# Nanobody recognition of a phage Gp138 domain protein

The target was the phage protein Gp138 N-terminal domain-containing protein.

Target sequence: MSKSIKVLDDYIEQKLYELRTTTVGRVERVNPNGTYDIQPLVMTMERGDEDGDKLPLLIEVPAIVQKVKIDGSSKLVEPDYQRGDKVLVSFCDRDVEYALQGRLSLPQDFRRHSLNDAIVIGGLS

Starting nanobody, numbered sequentially along the chain: QVQLVESGGGVVQTGDSLMLSCTVSGHISRIALMGWFRQTPRKQREFVAAIVTKSGRLIYGNSVKGRFTVSRDNAKNMVYLRMNSLKPEDTAVYFCAVGKGLAISRNSGGFMDYWGQGTQVTVSS

Modelled complex:
Amino acid sequence: MSKSIKVLDDYIEQKLYELRTTTVGRVERVNPNGTYDIQPLVMTMERGDEDGDKLPLLIEVPAIVQKVKIDGSSKLVEPDYQRGDKVLVSFCDRDVEYALQGRLSLPQDFRRHSLNDAIVIGGLS
Amino acid sequence: QVQLVESGGGVVQTGDSLMLSCTVSGHISRIALMGWFRQTPRKQREFVAAIVTKSGRLIYGNSVKGRFTVSRDNAKNMVYLRMNSLKPEDTAVYFCAVGKGLAISRNSGGFMDYWGQGTQVTVSS
Repeated sequence: MSKSIKVLDDYIEQKLYELRTTTVGRVERVNPNGTYDIQPLVMTMERGDEDGDKLPLLIEVPAIVQKVKIDGSSKLVEPDYQRGDKVLVSFCDRDVEYALQGRLSLPQDFRRHSLNDAIVIGGLS
Repeated sequence: QVQLVESGGGVVQTGDSLMLSCTVSGHISRIALMGWFRQTPRKQREFVAAIVTKSGRLIYGNSVKGRFTVSRDNAKNMVYLRMNSLKPEDTAVYFCAVGKGLAISRNSGGFMDYWGQGTQVTVSS
């Protein structure tokens, strides 16, 4: 097998390993504006690294709400997480600042799966 | 590009107060977080304090809570750190830093985007 193909394969595998999708975090603070500070609980680890690295505290992360129909009426189910709760966090594929305001827009930069685009998508028991 | 220049460091006695200043210039429209980190020769950078620019929320590291105050003068693009009740353990190089994201690494500074040169604070017994 070509060494050039091996180097490309290793580069691709490293990029896939670094890709953020979802993770488990702990609620560290309930903010007055309905957002949460979240400490991701899964550390990063490189080969040969015994201690791993902690992801940063995510500040002011929004949480999803659910709209459901009960007895023919639409109801809104809002999150009520407390400090210490475990939650599932999703990192959106692109910048969602304007999308969260309901605006159709281009993303403001080329960031992908960024810590800046975290949303709490559910609680864990 | 963002440029940061710290000032106000020096040698003081245990129990003294000191105020650090940071001039922030350049393209600051996308800055979400402004704050301070500190570094001793044998340890990783430690988060000290920060301001969320949009909300004005103040965030403090555990070792300085109740003793240090971070503030901002938007008209002058200045960030301040007032340090009261200084201890020998507060001896460090203090860095002003700003970030585009709402994420804080308490033990590395790895998610801040722009850094000042640092100013030395030395607290004598």

All structures and effects of sequence changes described here were computed predictions, not measurements.

## CDR3 and the flanking loops

The first mutant carried S55T/I104T/S105D. In the starting nanobody, which served as the template, Ile104 formed a main-chain hydrogen bond with target Leu57 and rested against target Ile59, while Ser55 and Ser105 grazed target Glu60 and Pro56. The mutant scored far below the template. The model could not place it reliably, so the cause was unclear, although a smaller, polar threonine may have been a poor partner for target Ile59.

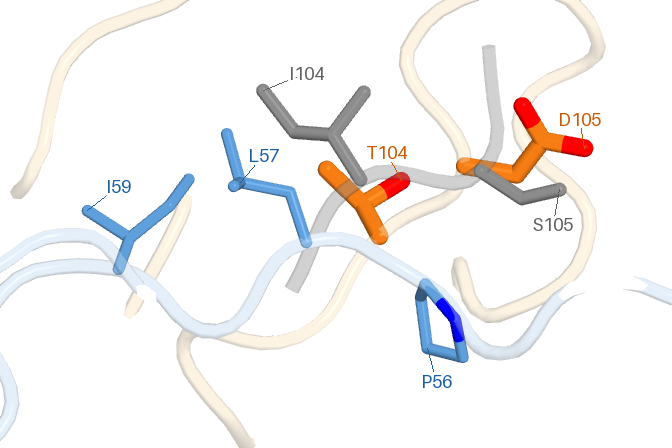
I104T and S105D near target Pro56, Leu57 and Ile59, with old side chains in gray, new ones in orange and target residues in blue. Throughout, dashed lines are the polar contacts of just the one model drawn; the text counts only contacts that most of the models share.

A32K/K54R/F111Y replaced two residues with no stable target contact, along with Phe111, which lay against target Pro56 and Leu115. The modelled interface improved, and this mutant became the template. Lys32 formed a salt bridge with target Glu97, Arg54 brushed target Glu97 and Gln101, and Tyr111 preserved the ring's packing. The new charge pair was a plausible source of the gain, though it was not tested alone.

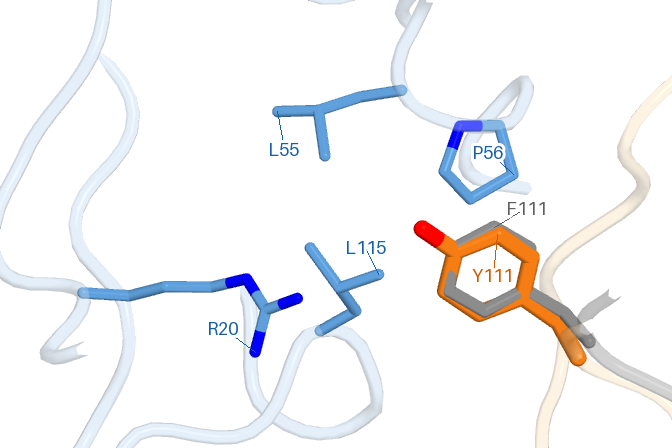
F111Y beside target Pro56 and Leu115.

Next came R30H/I104T/S105A. Binder Arg30 had packed against target Gln108, hydrogen-bonded to its backbone and paired with target Asp109, while Ile104 and Ser105 sat as before. These replacements were predicted to diminish binding sharply. His30 only grazed Gln108, Ala105 made no lasting contact, and Thr104 kept the main-chain bond but lost the packing on target Ile59. Losing that hydrophobic contact, the salt bridge or both could have been responsible.

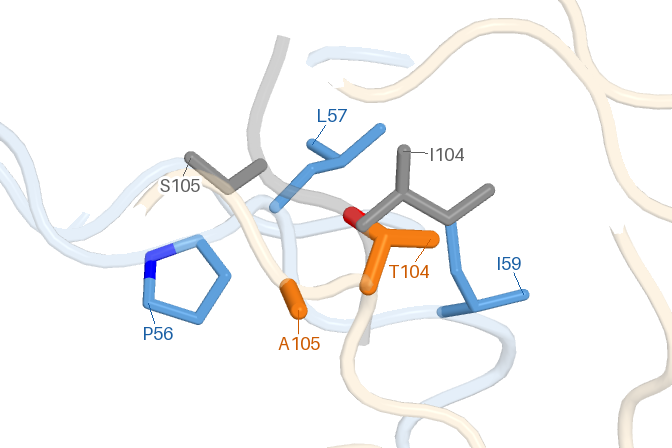
I104T and S105A beside target Pro56, Leu57 and Ile59.

R30G/K100N/I104L again changed Arg30 and Ile104, together with Lys100, which lightly touched target Asn116. Predicted binding was essentially unchanged, and the template was retained. Gly30 and Asn100 had no stable partners, whereas Leu104 reproduced both of the isoleucine's contacts. Unless another replacement compensated, Arg30 was dispensable, which pointed toward Thr104 as the larger liability in the preceding mutant.

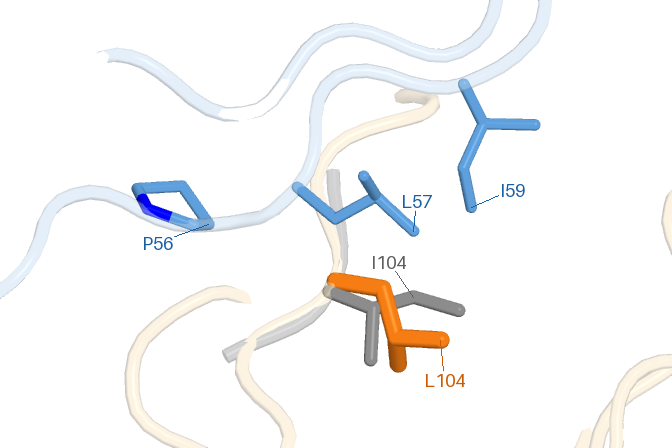
I104L with target Pro56, Leu57 and Ile59.

## Around target Pro56 and Ile59

I59E/L102F altered two binder residues that leaned on the target's own Ile59, with Leu102 also bonding to its main chain. The modelled interface deteriorated severely. Phe102 kept both contacts, but binder Glu59 traded its packing for a salt bridge with target Arg29 and lay close to target Asp37. Binder Arg30 also switched from target Asp109 to Asp95 and Glu97. Repulsion from Asp37 and the lost nonpolar contact may have outweighed the new salt bridges.

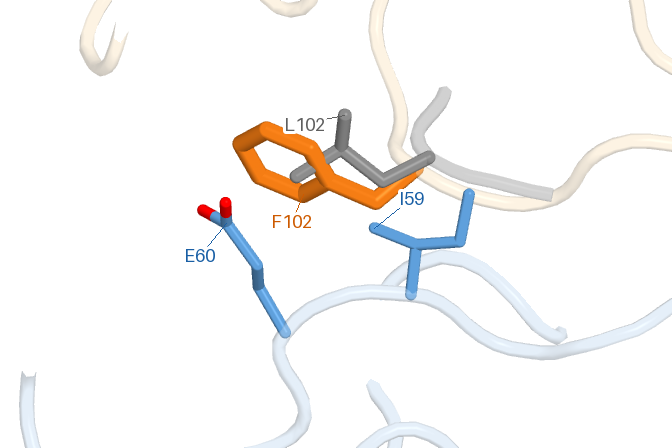
L102F next to target Ile59 and Glu60.

A103V/I104L changed Ala103, which touched target Pro56, and Ile104, the partner of target Leu57 and Ile59. By the model, this mutant was more likely to bind, and it became the template. Val103 reached target Leu115 and Asn116 as well as Pro56, while Leu104 maintained the existing contacts. Valine's two extra carbons probably filled the space more fully, although leucine may have shared in the gain.

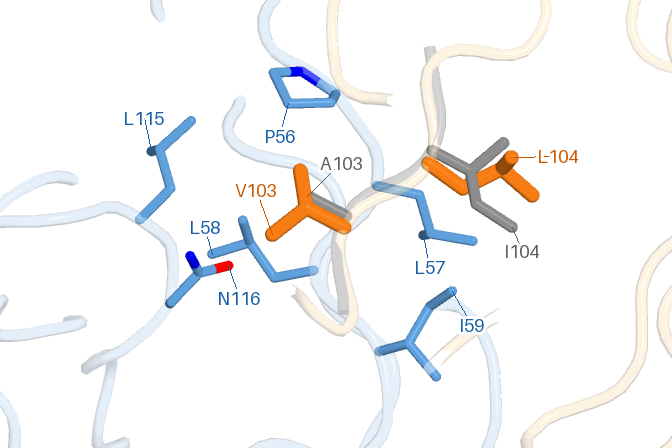
A103V and I104L among target Pro56, Leu57, Ile59, Leu115 and Asn116.

R30S/L104W/S105M replaced the arginine at target Gln108 and Asp109, the leucine at target Leu57 and Ile59, and the serine skimming target Pro56. The result fell far below the template. Ser30 lost touch with the target and Met105 packed against Pro56. Trp104 still met target Ile59 but lacked the main-chain bond to Leu57, suggesting that its bulky ring disturbed the pairing of the backbones.

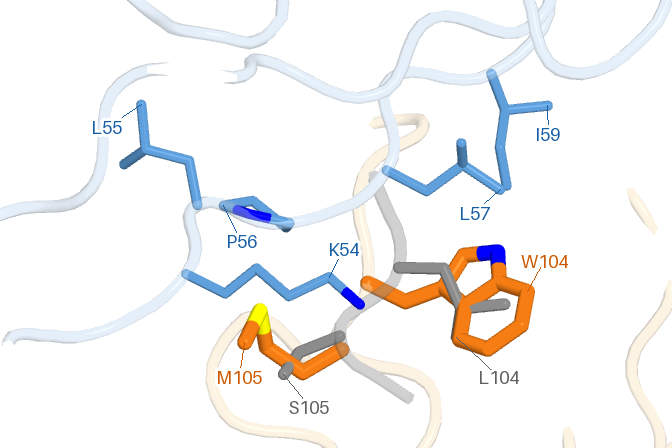
L104W and S105M alongside target Pro56, Leu57 and Ile59.

## CDR2 and the target's strands

In R57I/R106T, only one of the original residues had steady partners. Binder Arg57 formed a salt bridge with target Asp37 and a hydrogen bond with target Asn31, and it lay against the like-charged target Arg29. The mutant scored about level with the template and was not carried forward. Ile57 packed against target Asn31, Pro32 and Glu60, and Thr106 brushed target Lys54. New packing and relief of repulsion may have offset the lost polar bonds.

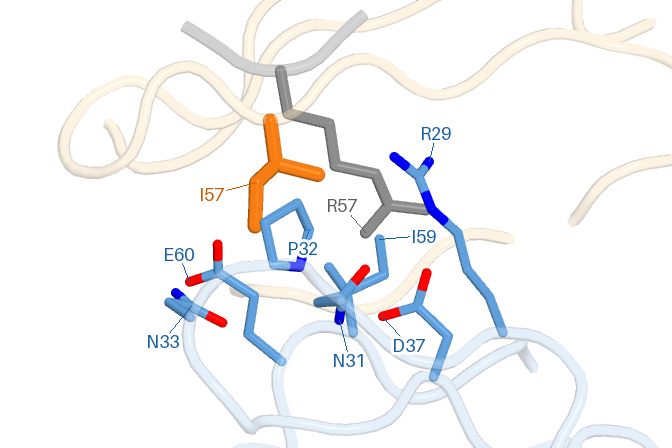
R57I amid target Arg29, Asn31, Pro32, Asp37 and Glu60.

L33G/R54Y involved binder Leu33, then without a stable target contact, and Arg54, which just reached target Glu60. The model made this mutant much less likely to bind. No dependable placement emerged, and the sparse original contacts did not explain the loss. Glycine might have loosened CDR1, or tyrosine might have fitted poorly in CDR2.

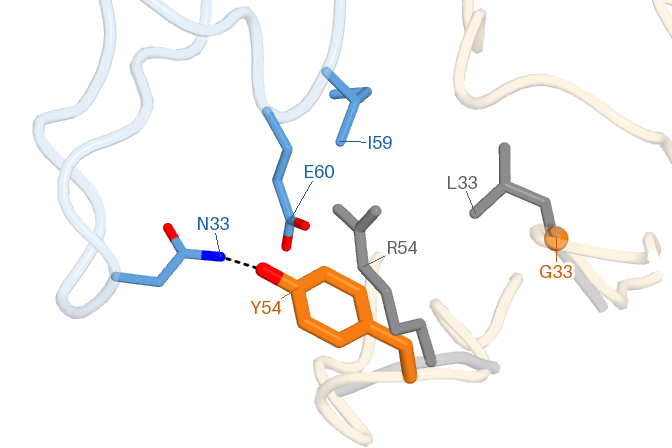
R54Y and L33G with target Asn33, Ile59 and Glu60.

R57N/L58E/I59Y covered three consecutive binder residues: Arg57 engaged target Arg29, Asn31 and Asp37, Leu58 had no regular partner, and Ile59 by now only grazed target Ile59. The combination was predicted to boost binding and became the template. Asn57 kept a hydrogen bond to Asn31 without placing a positive charge beside Arg29, to which the backbone of Glu58 now bonded. Tyr59 spread across target Arg29, Asp37, Leu57 and Ile59 and hydrogen-bonded to Asp37. A ring with a polar tip seemed well suited to this mixed surface, though its contribution was not isolated.

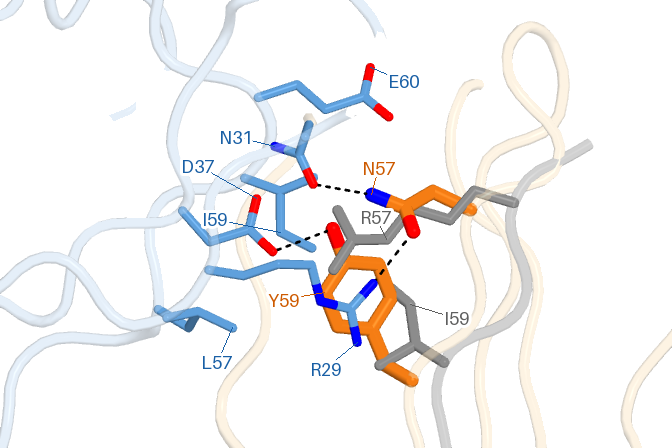
R57N and I59Y facing target Arg29, Asn31, Asp37, Leu57 and Ile59.

## The paired backbones and their surroundings

G101T/L102D replaced Gly101, in slight contact with target Asn116, and Leu102, which held target Ile59 through both packing and a main-chain bond. The modelled interface deteriorated. Both new residues hydrogen-bonded to Asn116 and the main-chain bond survived, but neither Asp102 nor binder Leu104 packed against target Ile59. The added polar bonds apparently did not repay the loss of hydrophobic contact.

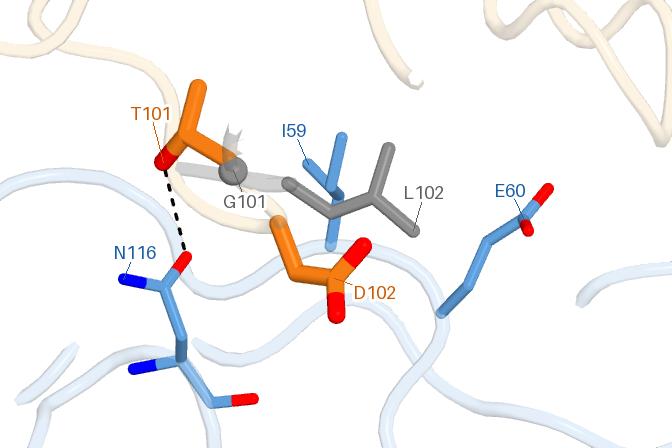
G101T and L102D near target Ile59, Glu60 and Asn116.

E58T/Y59I/V103A changed Glu58, whose backbone bonded to target Arg29, and reverted both the broadly packed Tyr59 and Val103, which bridged target Pro56 and Leu115. This mutant scored below the template. Thr58 kept the backbone bond, but binder Ile59 touched only target Ile59, Ala103 touched only Pro56, and binder Asn57 lost its bond to target Asn31. The smaller side chains probably covered too little of the target.

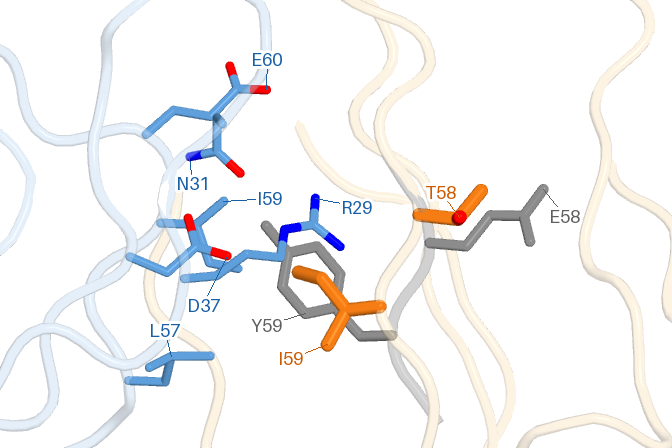
E58T and Y59I opposite target Arg29, Asn31, Asp37 and Ile59.

K32Y/L104I exchanged the lysine paired with target Glu97 and the leucine lying at target Leu57 and Ile59. Together, the replacements were predicted to diminish binding. Tyr32 packed against Glu97 and hydrogen-bonded to it, while Ile104 made the same contacts as leucine. Loss of the salt bridge was the more visible explanation, but a preference for leucine's shape could not be excluded.

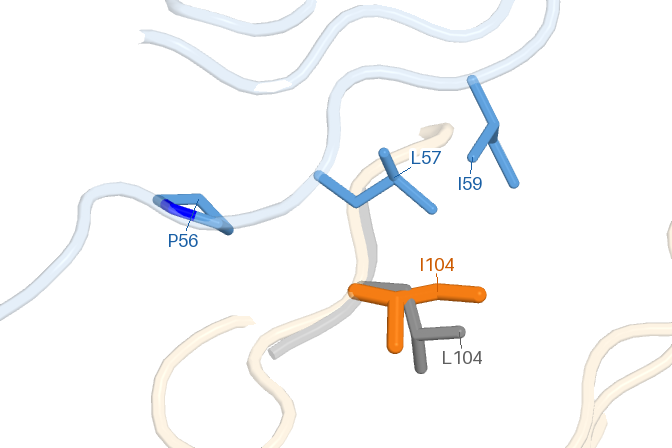
L104I beside target Pro56, Leu57 and Ile59.

In V103P/N107Q, the valine had rested on target Pro56 and Leu115, and the asparagine had skimmed target Lys54. Binding became less likely, by the model. Pro103 kept that packing and also reached target Asn116, while Gln107 found no steady partner. However, binder Leu102 lost its main-chain bond to target Ile59, and binder Leu33 lost its packing there. Proline's constrained backbone may have shifted the loop.

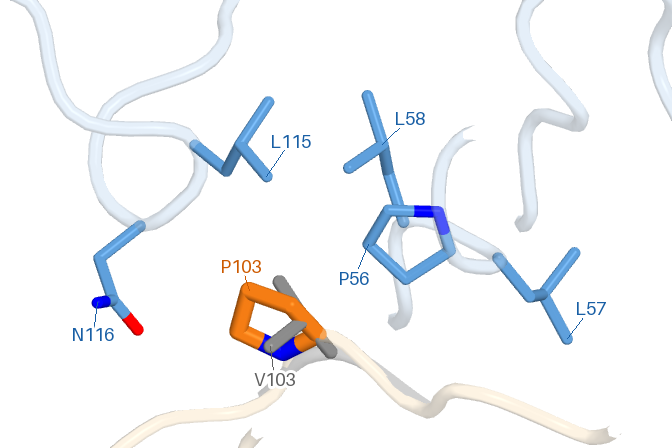
V103P among target Pro56, Leu115 and Asn116.

Y59F/L102D removed the hydroxyl from Tyr59, a hydrogen-bond partner of target Asp37, and again replaced the leucine packed against target Ile59. The mutant scored far below the template and could not be positioned with confidence. Asp102 had now appeared in two poorer mutants. The steeper drop here hinted that the tyrosine hydroxyl mattered, although the two also differed at position 101.

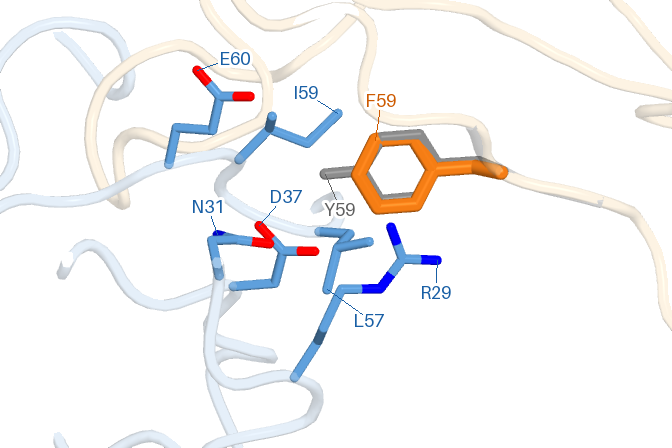
Y59F, laid onto the template's pose, with target Arg29, Asp37, Leu57 and Ile59.

## The interface as a whole

The best design combined A32K/K54R/F111Y, A103V/I104L and R57N/L58E/I59Y. It scored far above the starting nanobody, and its interface was predicted with confidence.

Final sequence: QVQLVESGGGVVQTGDSLMLSCTVSGHISRIKLMGWFRQTPRKQREFVAAIVTRSGNEYYGNSVKGRFTVSRDNAKNMVYLRMNSLKPEDTAVYFCAVGKGLVLSRNSGGYMDYWGQGTQVTVSS

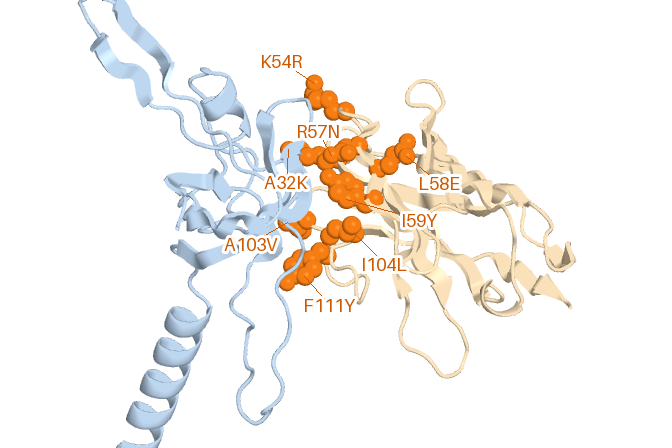
The whole final complex, with the target in pale blue, the binder in pale orange and side chains that differ from the start as orange spheres.

The predictions favored a CDR3 whose positions 102 and 104 paired with the backbone of target Ile59 and Leu57 while packing medium-sized aliphatic side chains, leucines in the best design, against target Ile59. Valine at 103 and an aromatic ring at 111 covered target Pro56 and Leu115. Around this core, the favored binder offered Tyr59 to target Arg29 and Asp37, a neutral Asn57 to target Asn31, and a positive Lys32 to target Glu97. Binder positions 30 and 57 appeared relatively tolerant.

Because replacements came in groups, these individual preferences remained inferences. The model disfavored mutants with acidic residues at binder positions 59 or 102, threonine or tryptophan at 104, proline at 103, or Gly33 together with Tyr54. Extra polar bonds did not rescue those that gave up hydrophobic packing or backbone pairing at the core.